# A nanobody against a RelE/StbE toxin, one mutant at a time

Let's begin with the surface our nanobody covers: a patch of beta strands and adjoining loops, where aromatic and aliphatic side chains lie among acidic residues and a few lysines. It belongs to an addiction module toxin of the RelE/StbE family, from the Terrabacteria group. Every structure and every verdict on binding here comes from computation, with no experiment behind it.

Here is the target: MDYKIEFSKKAKKQFKSLPKLFQERLAPQINALASNPRPRGSIQLSGVEEDVYRIRVGDYRIVYEIYDKILLVWIIEMGHRREVYRKK

And here is the starting nanobody: QVQLQESGGGLVQAGGSLRLSCAASGRTFSIRMMAWFRQTPGKEREFVAAILWSAEFTLYADSVKGRLTISRGNAKNTVSLQMNVLKPDDTAVYYCAADTWEERNSIAYWGQGTQVTVSS

This is the structural model for those sequences.
């Protein structure tokens, strides 16, 4: 039972902008979500208007949604843990 | 609560086309995704197509890729399924379904279904 992995426009841009070495580090972790969308260490980011999950790969975070009934993992965005997200 | 109403089913010859429509009403602001499923007697409902509401991203089952197109309809809170080059194997009851943020990771709302029959 494998989920499809699909990327938002934002996430595609973010991934393509990474140095090749980082793409090679992140891709296996993203692809692993297909067989296990809630891996050990994943965190559900709960809020009134959000139902999203997060995993970490080194200093990067990947934020995604899960649609179990259509077997889809929707990658919303990814970014350096660096303070861009924290400053907001 | 969301209510779903399908329309547009009917009888069509193989190779023909149909356009299904689904209108959502009620608490539509919380819709996360709308989808089409289909079912033949004695089998479980199978996924056909979905559209992620905010992103307008579309996803299809492999068996229908290139022949069926899901899109937002012209009317508010409506989705359409354009069905082209229909085959007898596409004969089924087609159900509209919706997922909402309040009832995450489940499809909580289903329409009553519309019959599509493709004759050879």
């Amino acid at each position: 039972m494998d989920y499809k992995i699909e990327f938002s426009k934002k996430a595609k841009k973010q991934f393509k902008s990474l140095p090749k070495l980082f793409q090679e580090r992140l891709a296996p972790q993203i692809n692993a979500l297909a067989s296990n969308p809630r891996p050990r260490g994943s965190i559900q980011l709960s809020g009134v208007e959000e139902d999203v999950y997060r995993i970490r790969v080194g200093d990067y975070r990947i934020v995604y949604e899960i649609y179990d009934k259509i077997l889809l993992v929707w990658i919303i965005e990814m970014g350096h843990r660096r303070e861009v997200y924290r400053k907001k | 609560q969301v209510q779903l109403q399908e329309s547009g089913g009917g009888l069509v010859q193989a190779g023909g086309s149909l356009r299904l429509s689904c209108a959502a009403s009620g608490r539509t602001f919380s819709i996360r995704m709308m989808a089409w499923f289909r079912q033949t007697p004695g089998k479980e409902r199978e996924f056909v197509a979905a559209i992620l509401w905010s992103a307008e991203f579309t996803l299809y089952a492999d068996s229908v890729k290139g022949r069926l197109t899901i899109s937002r309809g012209n009317a508010k809170n409506t989705v359409s399924l354009q069905m082209n080059v229909l085959k007898p194997d596409d004969t089924a009851v087609y159900y509209c379904a919706a997922d909402t943020w309040e009832e995450r990771n489940s499809i909580a709302y289903w329409g009553q279904g519309t019959q599509v029959t493709v004759s050879s």

Numbering runs sequentially along each chain, without an antibody scheme. In the starting model, the nanobody's CDR1 meets target Asp51, Ile66, Tyr67 and Ile70. CDR2 spreads across target Tyr67, Ile70, Leu72 and Trp74, while CDR3 touches target Asp51 and Lys69.

All changes are in the nanobody. Each mutant is made from, and compared with, the best design so far, which I'll call the template.

## Asp99→Asn

Asp99, in CDR3, only grazes target Tyr67. Asparagine keeps its shape and removes its charge.

The mutant is inferior by the score, so we keep aspartate. Asn99 has no stable target contact, though binder Leu59 gains one with target Ile70. The contacts don't explain the loss; perhaps the charge matters.

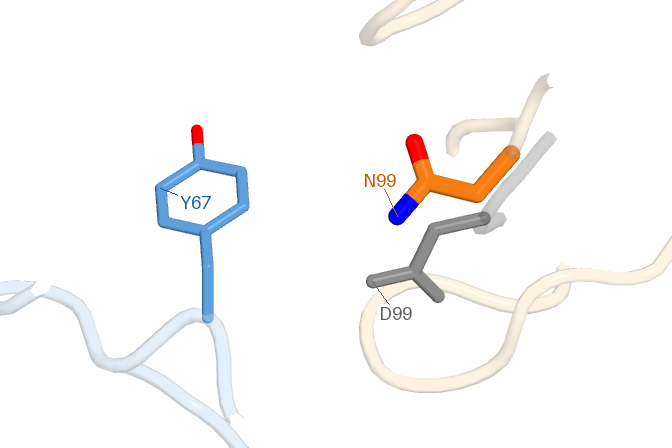
Asp99→Asn beside target Tyr67, with the old side chain gray, the new one orange and the target blue. Here and below, any dashes link polar atoms that lie close in one sampled model; the text follows the consensus of the predictions, so the two can differ.

## Leu52→Asp

Now look at CDR2, where Leu52 nestles against target Tyr67, Leu72 and Trp74. We swap it for an acid of similar size.

Predicted binding is much weaker, and leucine stays. The nanobody can no longer be placed reliably, probably because burying a charge among these side chains strips away its water with little in return.

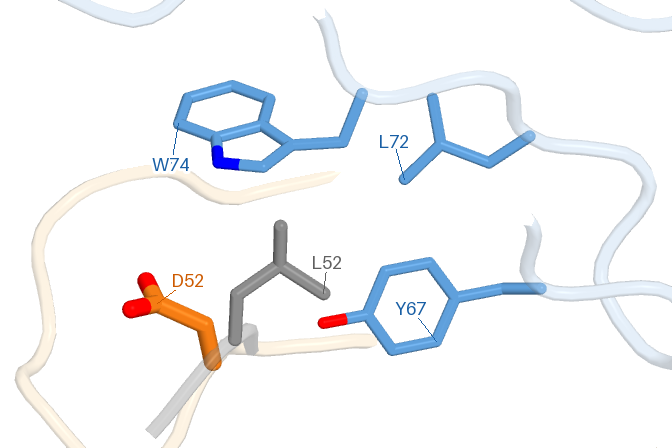
Leu52→Asp laid onto the earlier design's pose, with target Tyr67, Leu72 and Trp74.

## Ser54→Arg

Nearby in CDR2, Ser54 has no lasting contact with the target. Arginine is much longer and positively charged.

This mutant is far superior by the score and becomes the template. Arg54 forms a salt bridge with target Glu49, apparently reaching an acidic patch that serine cannot.

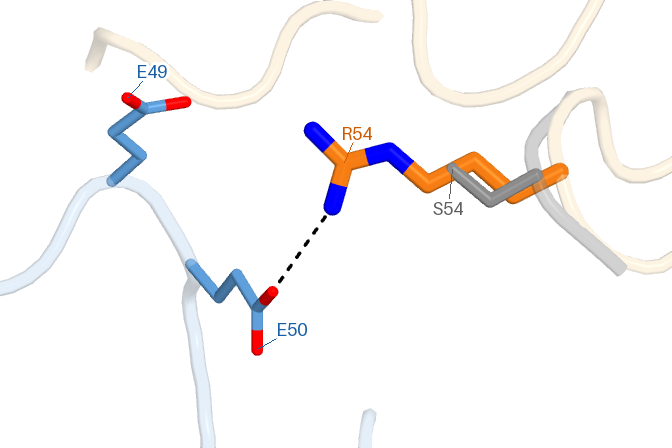
Ser54→Arg with target Glu49 and Glu50.

## Trp101→Lys

In this template, Trp101 of CDR3 rests against target Glu49 and Glu65. What happens with a lysine there?

Predicted binding is about the same, and the template stands. Lys101 lies against target Val48 with no salt bridge, while binder Arg104 gains a backbone hydrogen bond to target Gln44. These contacts may offset the missing ring.

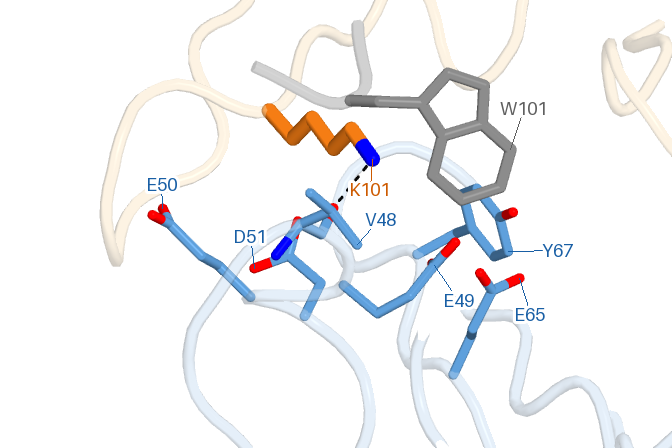
Trp101→Lys among target Val48, Glu49, Glu50, Asp51, Glu65 and Tyr67.

## Arg32→Leu + Ala108→Gly

Here two changes come together. Arg32, in CDR1, hydrogen-bonds to the backbone of target Ile66 and leans on target Tyr67. Ala108, in CDR3, sits against target Lys69.

The pair is far inferior by the score, and neither is kept. Leu32 and Gly108 merely brush target Tyr67 and Lys69, respectively. Binder Arg54 loses its salt bridge, although binder Arg104 gains one with target Asp51. I suspect leucine's inability to donate a side-chain hydrogen bond, but we can't separate the changes.

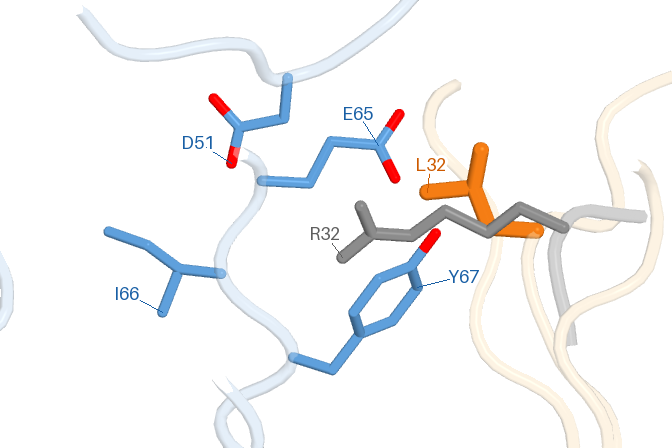
Arg32→Leu with target Asp51, Glu65, Ile66 and Tyr67.

## Arg32→Asp

This time Arg32 changes alone, reversing the charge that lies against target Ile66 and Tyr67.

We get much weaker predicted binding and no trustworthy model of the complex, so arginine remains. Aspartate cannot donate that hydrogen bond, and nearby target Asp51 and Glu65 may repel it.

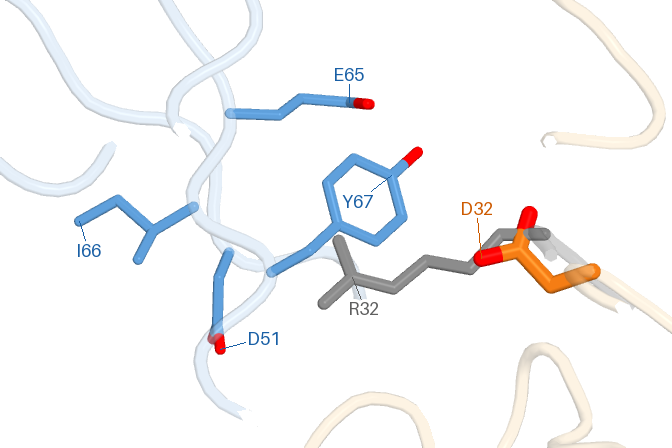
Arg32→Asp with target Asp51, Glu65, Ile66 and Tyr67.

## Asp99→Pro

Back in CDR3, we replace Asp99, and its faint contact with target Tyr67, with proline.

By the score this is far inferior, and we discard it. No dependable binding arrangement emerges. Proline removes the charge and restricts the backbone, so it may distort the base of the loop.

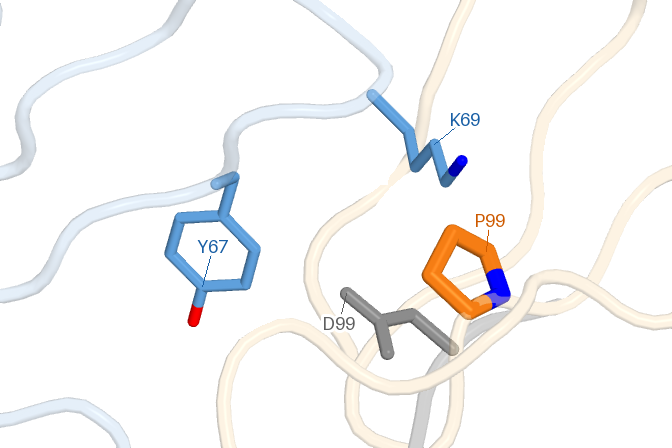
Asp99→Pro near target Tyr67 and Lys69.

## Arg32→Thr

Threonine puts a short, neutral, polar side chain where Arg32 reaches target Tyr67 and the backbone of target Ile66.

Predicted binding is much weaker, leaving the template as it is. Thr32 holds no steady contact, binder Met33 leaves target Ile70, and binder Arg54 loses its salt bridge. Binder Leu59 picks up target Ile70, and binder Asn105 hydrogen-bonds to target Asp68, but these don't compensate. Position 32 seems to need arginine's reach, and possibly its charge.

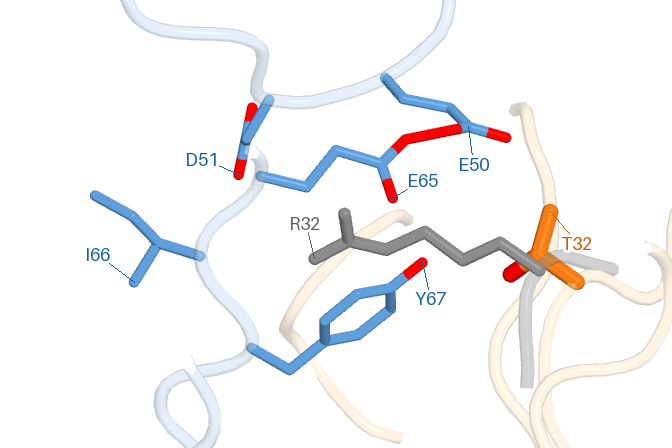
Arg32→Thr with target Glu50, Asp51, Glu65, Ile66 and Tyr67.

## Ala55→Val + Asp99→Tyr

Both of these changes add bulk. Ala55, in CDR2, lies against target Trp74, while Asp99 skims target Tyr67.

The result is far inferior by the score, and both are dropped. The complex is too uncertain to read contacts from. Valine may crowd target Trp74, or losing the acid at 99 may unsettle CDR3, or both.

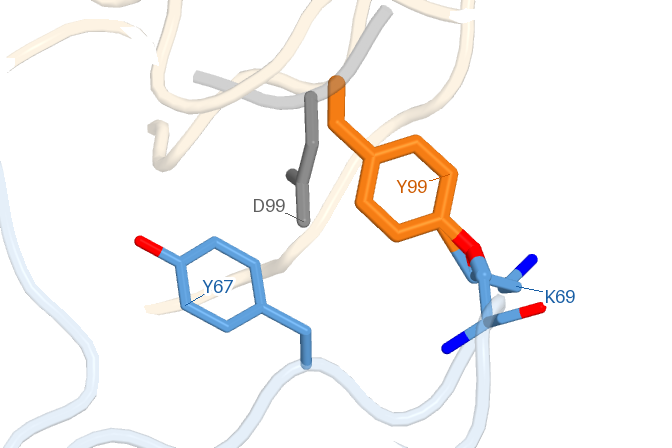
Asp99→Tyr near target Tyr67 and Lys69.

## Arg32→Leu + Ser106→Ala

Leucine again replaces the arginine that meets target Ile66 and Tyr67. Its companion change is at Ser106 in CDR3, which lightly touches target Lys69.

Predicted binding comes out much weaker, and we keep neither. Leu32 only grazes target Glu50 and Tyr67, Ala106 still skims target Lys69, and binder Leu59 adds contact with target Ile70. Given the single changes at 32, losing arginine is the likelier cause.

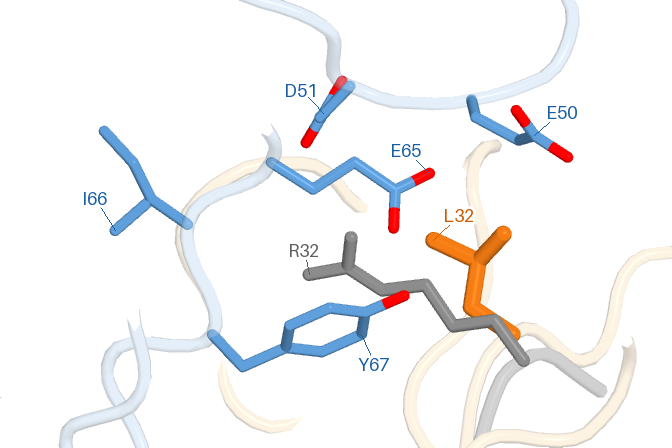
Arg32→Leu with target Glu50, Asp51, Glu65, Ile66 and Tyr67.

## Asp99→Glu + Ala108→Tyr

Now we lengthen the acid that brushes target Tyr67, and put a large ring where Ala108 meets target Lys69.

The score is essentially level, so the template stays. Both new residues repeat the old contacts. That fits a preference for negative charge at 99 and spare room at 108, though opposing effects could be cancelling.

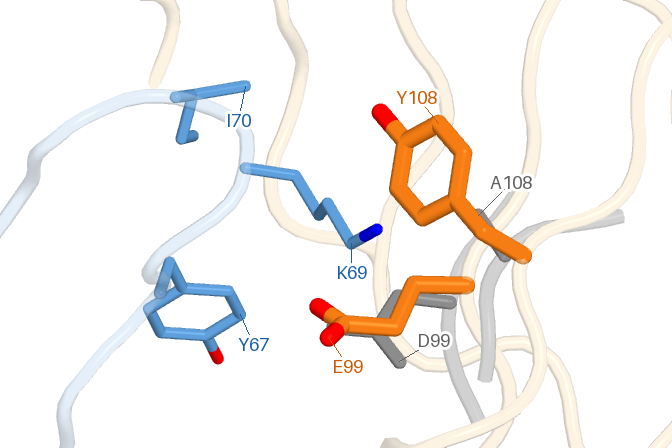
Asp99→Glu + Ala108→Tyr with target Tyr67, Lys69 and Ile70.

## Arg104→Pro

Arg104, in the middle of CDR3, makes only glancing contact with target Gln44 and Asp51. Proline trades its flexible, charged side chain for a compact ring.

Predicted binding is stronger, and this is our new template. Pro104 and binder Trp101 both settle against target Asp51, and binder Leu59 against target Ile70. Binder Arg54 exchanges its salt bridge for a hydrogen bond to the backbone of target Glu49. Proline plausibly holds the loop in a closer-fitting shape.

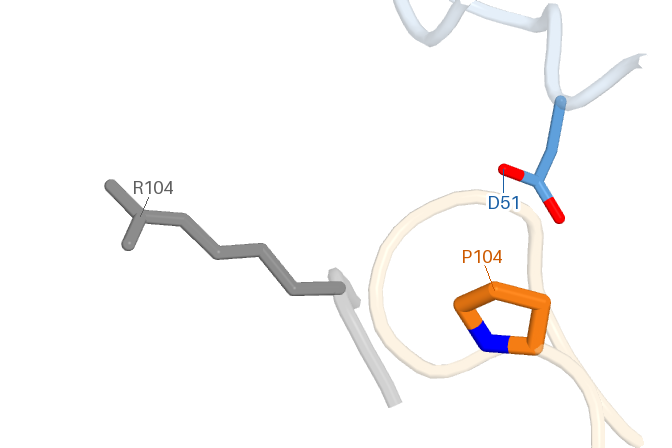
Arg104→Pro beside target Asp51, with the old binder laid onto the new pose.

## Trp101→Lys

We revisit this change with Pro104 in place. Trp101 now lies across target Glu49, Glu50, Asp51 and Glu65.

Here lysine is inferior by the score, and tryptophan stays. Lys101 retains only target Glu49, and binder Arg54 loses its hydrogen bond there. The ring covers more of the target in this template, which may be why a previously neutral change now has a cost.

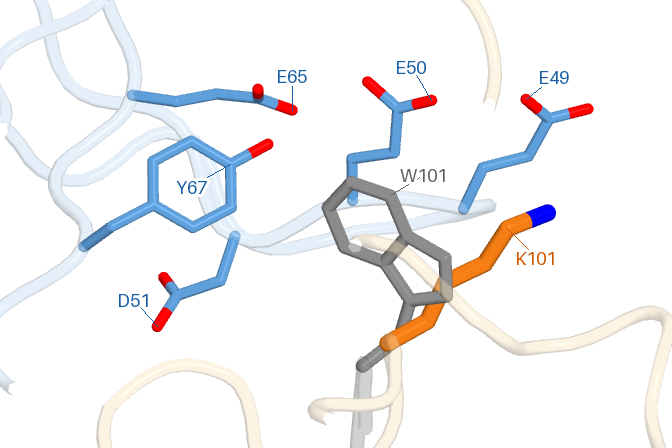
Trp101→Lys among target Glu49, Glu50, Asp51, Glu65 and Tyr67.

## Leu59→Met

Leu59, in CDR2, touches target Lys4, Ile70 and Leu72. Methionine is also hydrophobic, but unbranched and more flexible.

Predicted binding hardly moves, and we stay with leucine. Met59 meets the same partners, suggesting that either nonpolar shape will serve.

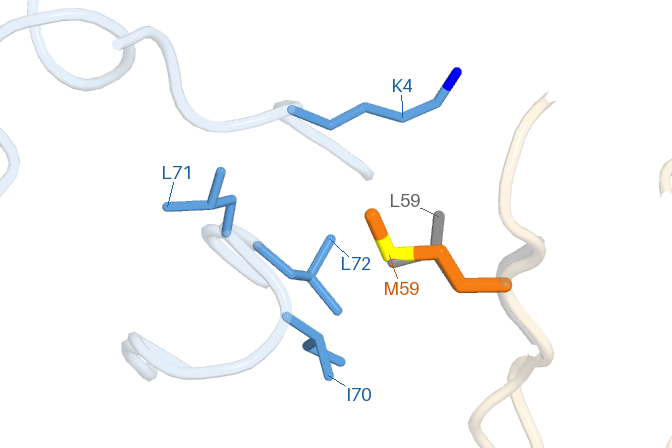
Leu59→Met with target Lys4, Ile70, Leu71 and Leu72.

## Phe57→Glu

Also in CDR2, Phe57 rests on target Glu6 and Trp74. Glutamate replaces its aromatic ring with an acid.

The mutant is far inferior by the score and is set aside. It has no convincing placement on the target. Most likely, glutamate gives up the packing on target Trp74 and is repelled by target Glu6.

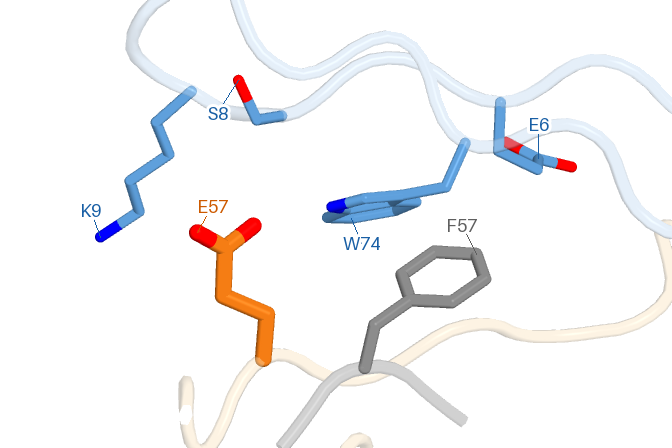
Phe57→Glu with target Glu6, Ser8, Lys9 and Trp74.

## Ser106→Val + Ile107→Leu

These CDR3 neighbours share target Lys69: Ser106 brushes it, and Ile107 presses against it.

Together the changes give stronger predicted binding, and both enter the template. Val106 still brushes that lysine and Leu107 still presses on it, so the contacts offer no explanation. A subtle adjustment of the loop is possible, but neither change can take the credit alone.

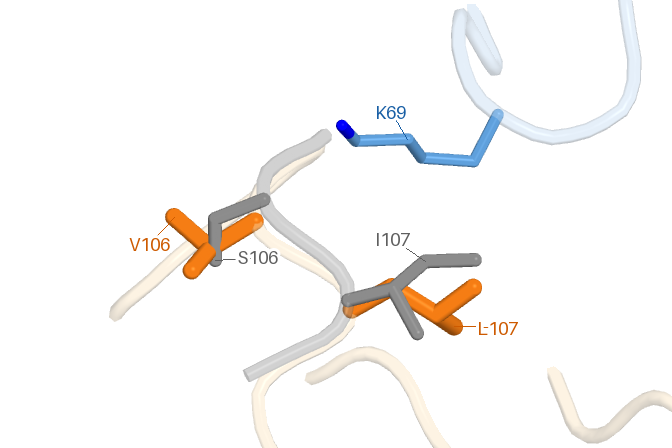
Ser106→Val + Ile107→Leu beside target Lys69.

## Arg54→Ser + Pro104→Arg

This mutant restores two starting residues. Arg54 currently hydrogen-bonds to the backbone of target Glu49, and Pro104 rests on target Asp51.

Predicted binding is much weaker, so the template holds. Ser54 has no stable partner, Arg104 only skims target Glu49 through Val52, and binder Trp101 loses target Glu49 and Glu50. New hydrogen bonds, from binder Tyr60 to target Lys4 and binder Asn105 to target Asp68, don't make up the difference. The earlier single changes suggest that both reversals contribute.

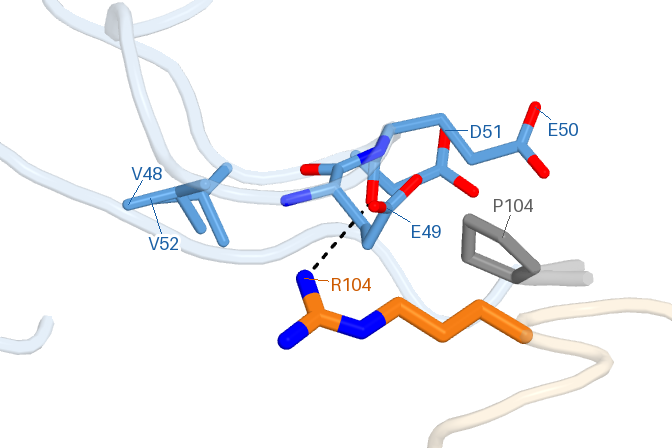
Pro104→Arg with target Val48, Glu49, Glu50, Asp51 and Val52.

## Ser54→Arg + Arg104→Pro + Ser106→Val + Ile107→Leu

These changes make up the best design overall. It is far superior to the start by the score, and its interface is predicted with confidence.

Here is its sequence: QVQLQESGGGLVQAGGSLRLSCAASGRTFSIRMMAWFRQTPGKEREFVAAILWRAEFTLYADSVKGRLTISRGNAKNTVSLQMNVLKPDDTAVYYCAADTWEEPNVLAYWGQGTQVTVSS

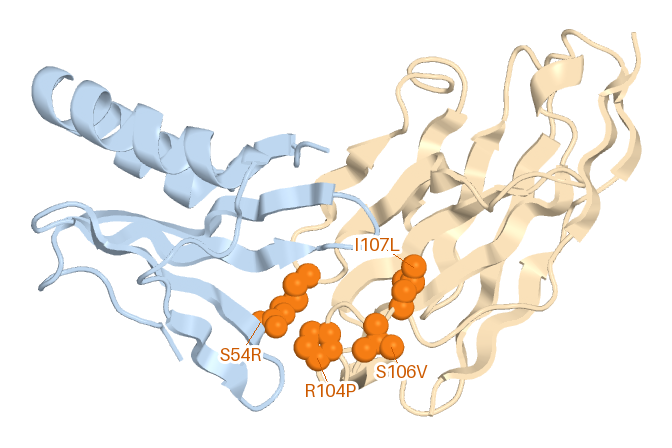
The whole final complex, with the target pale blue, the binder pale orange and side chains that differ from the start as orange spheres.

So what does this target want? The predictions favor nonpolar cover over target Tyr67, Ile70, Leu72 and Trp74, supplied by binder Met33, Phe47, Ala50, Leu52, Ala55, Phe57 and Leu59. Methionine does about as well at 59.

Around that patch, they favor long hydrogen-bond donors: binder Arg32 reaching the backbone of target Ile66, and binder Arg54 reaching that of target Glu49. In the final model, binder Asn105 also bonds to the target backbone at Ile66 and Asp68, and binder Asp62 pairs with target Lys4, though no mutant tests either.

In CDR3, they favor tryptophan at 101 and proline at 104 against the target's acidic patch, the Val106 and Leu107 pair beside target Lys69, and an acid at 99 despite its faint contact.

The predictions argue against acids at binder positions 52 and 57, shorter replacements for Arg32, and removing the charge at 99. They also caution against answering every target acid with a positive charge: arginine helps at 54, but at 101 and 104, shape and packing appear to count for more.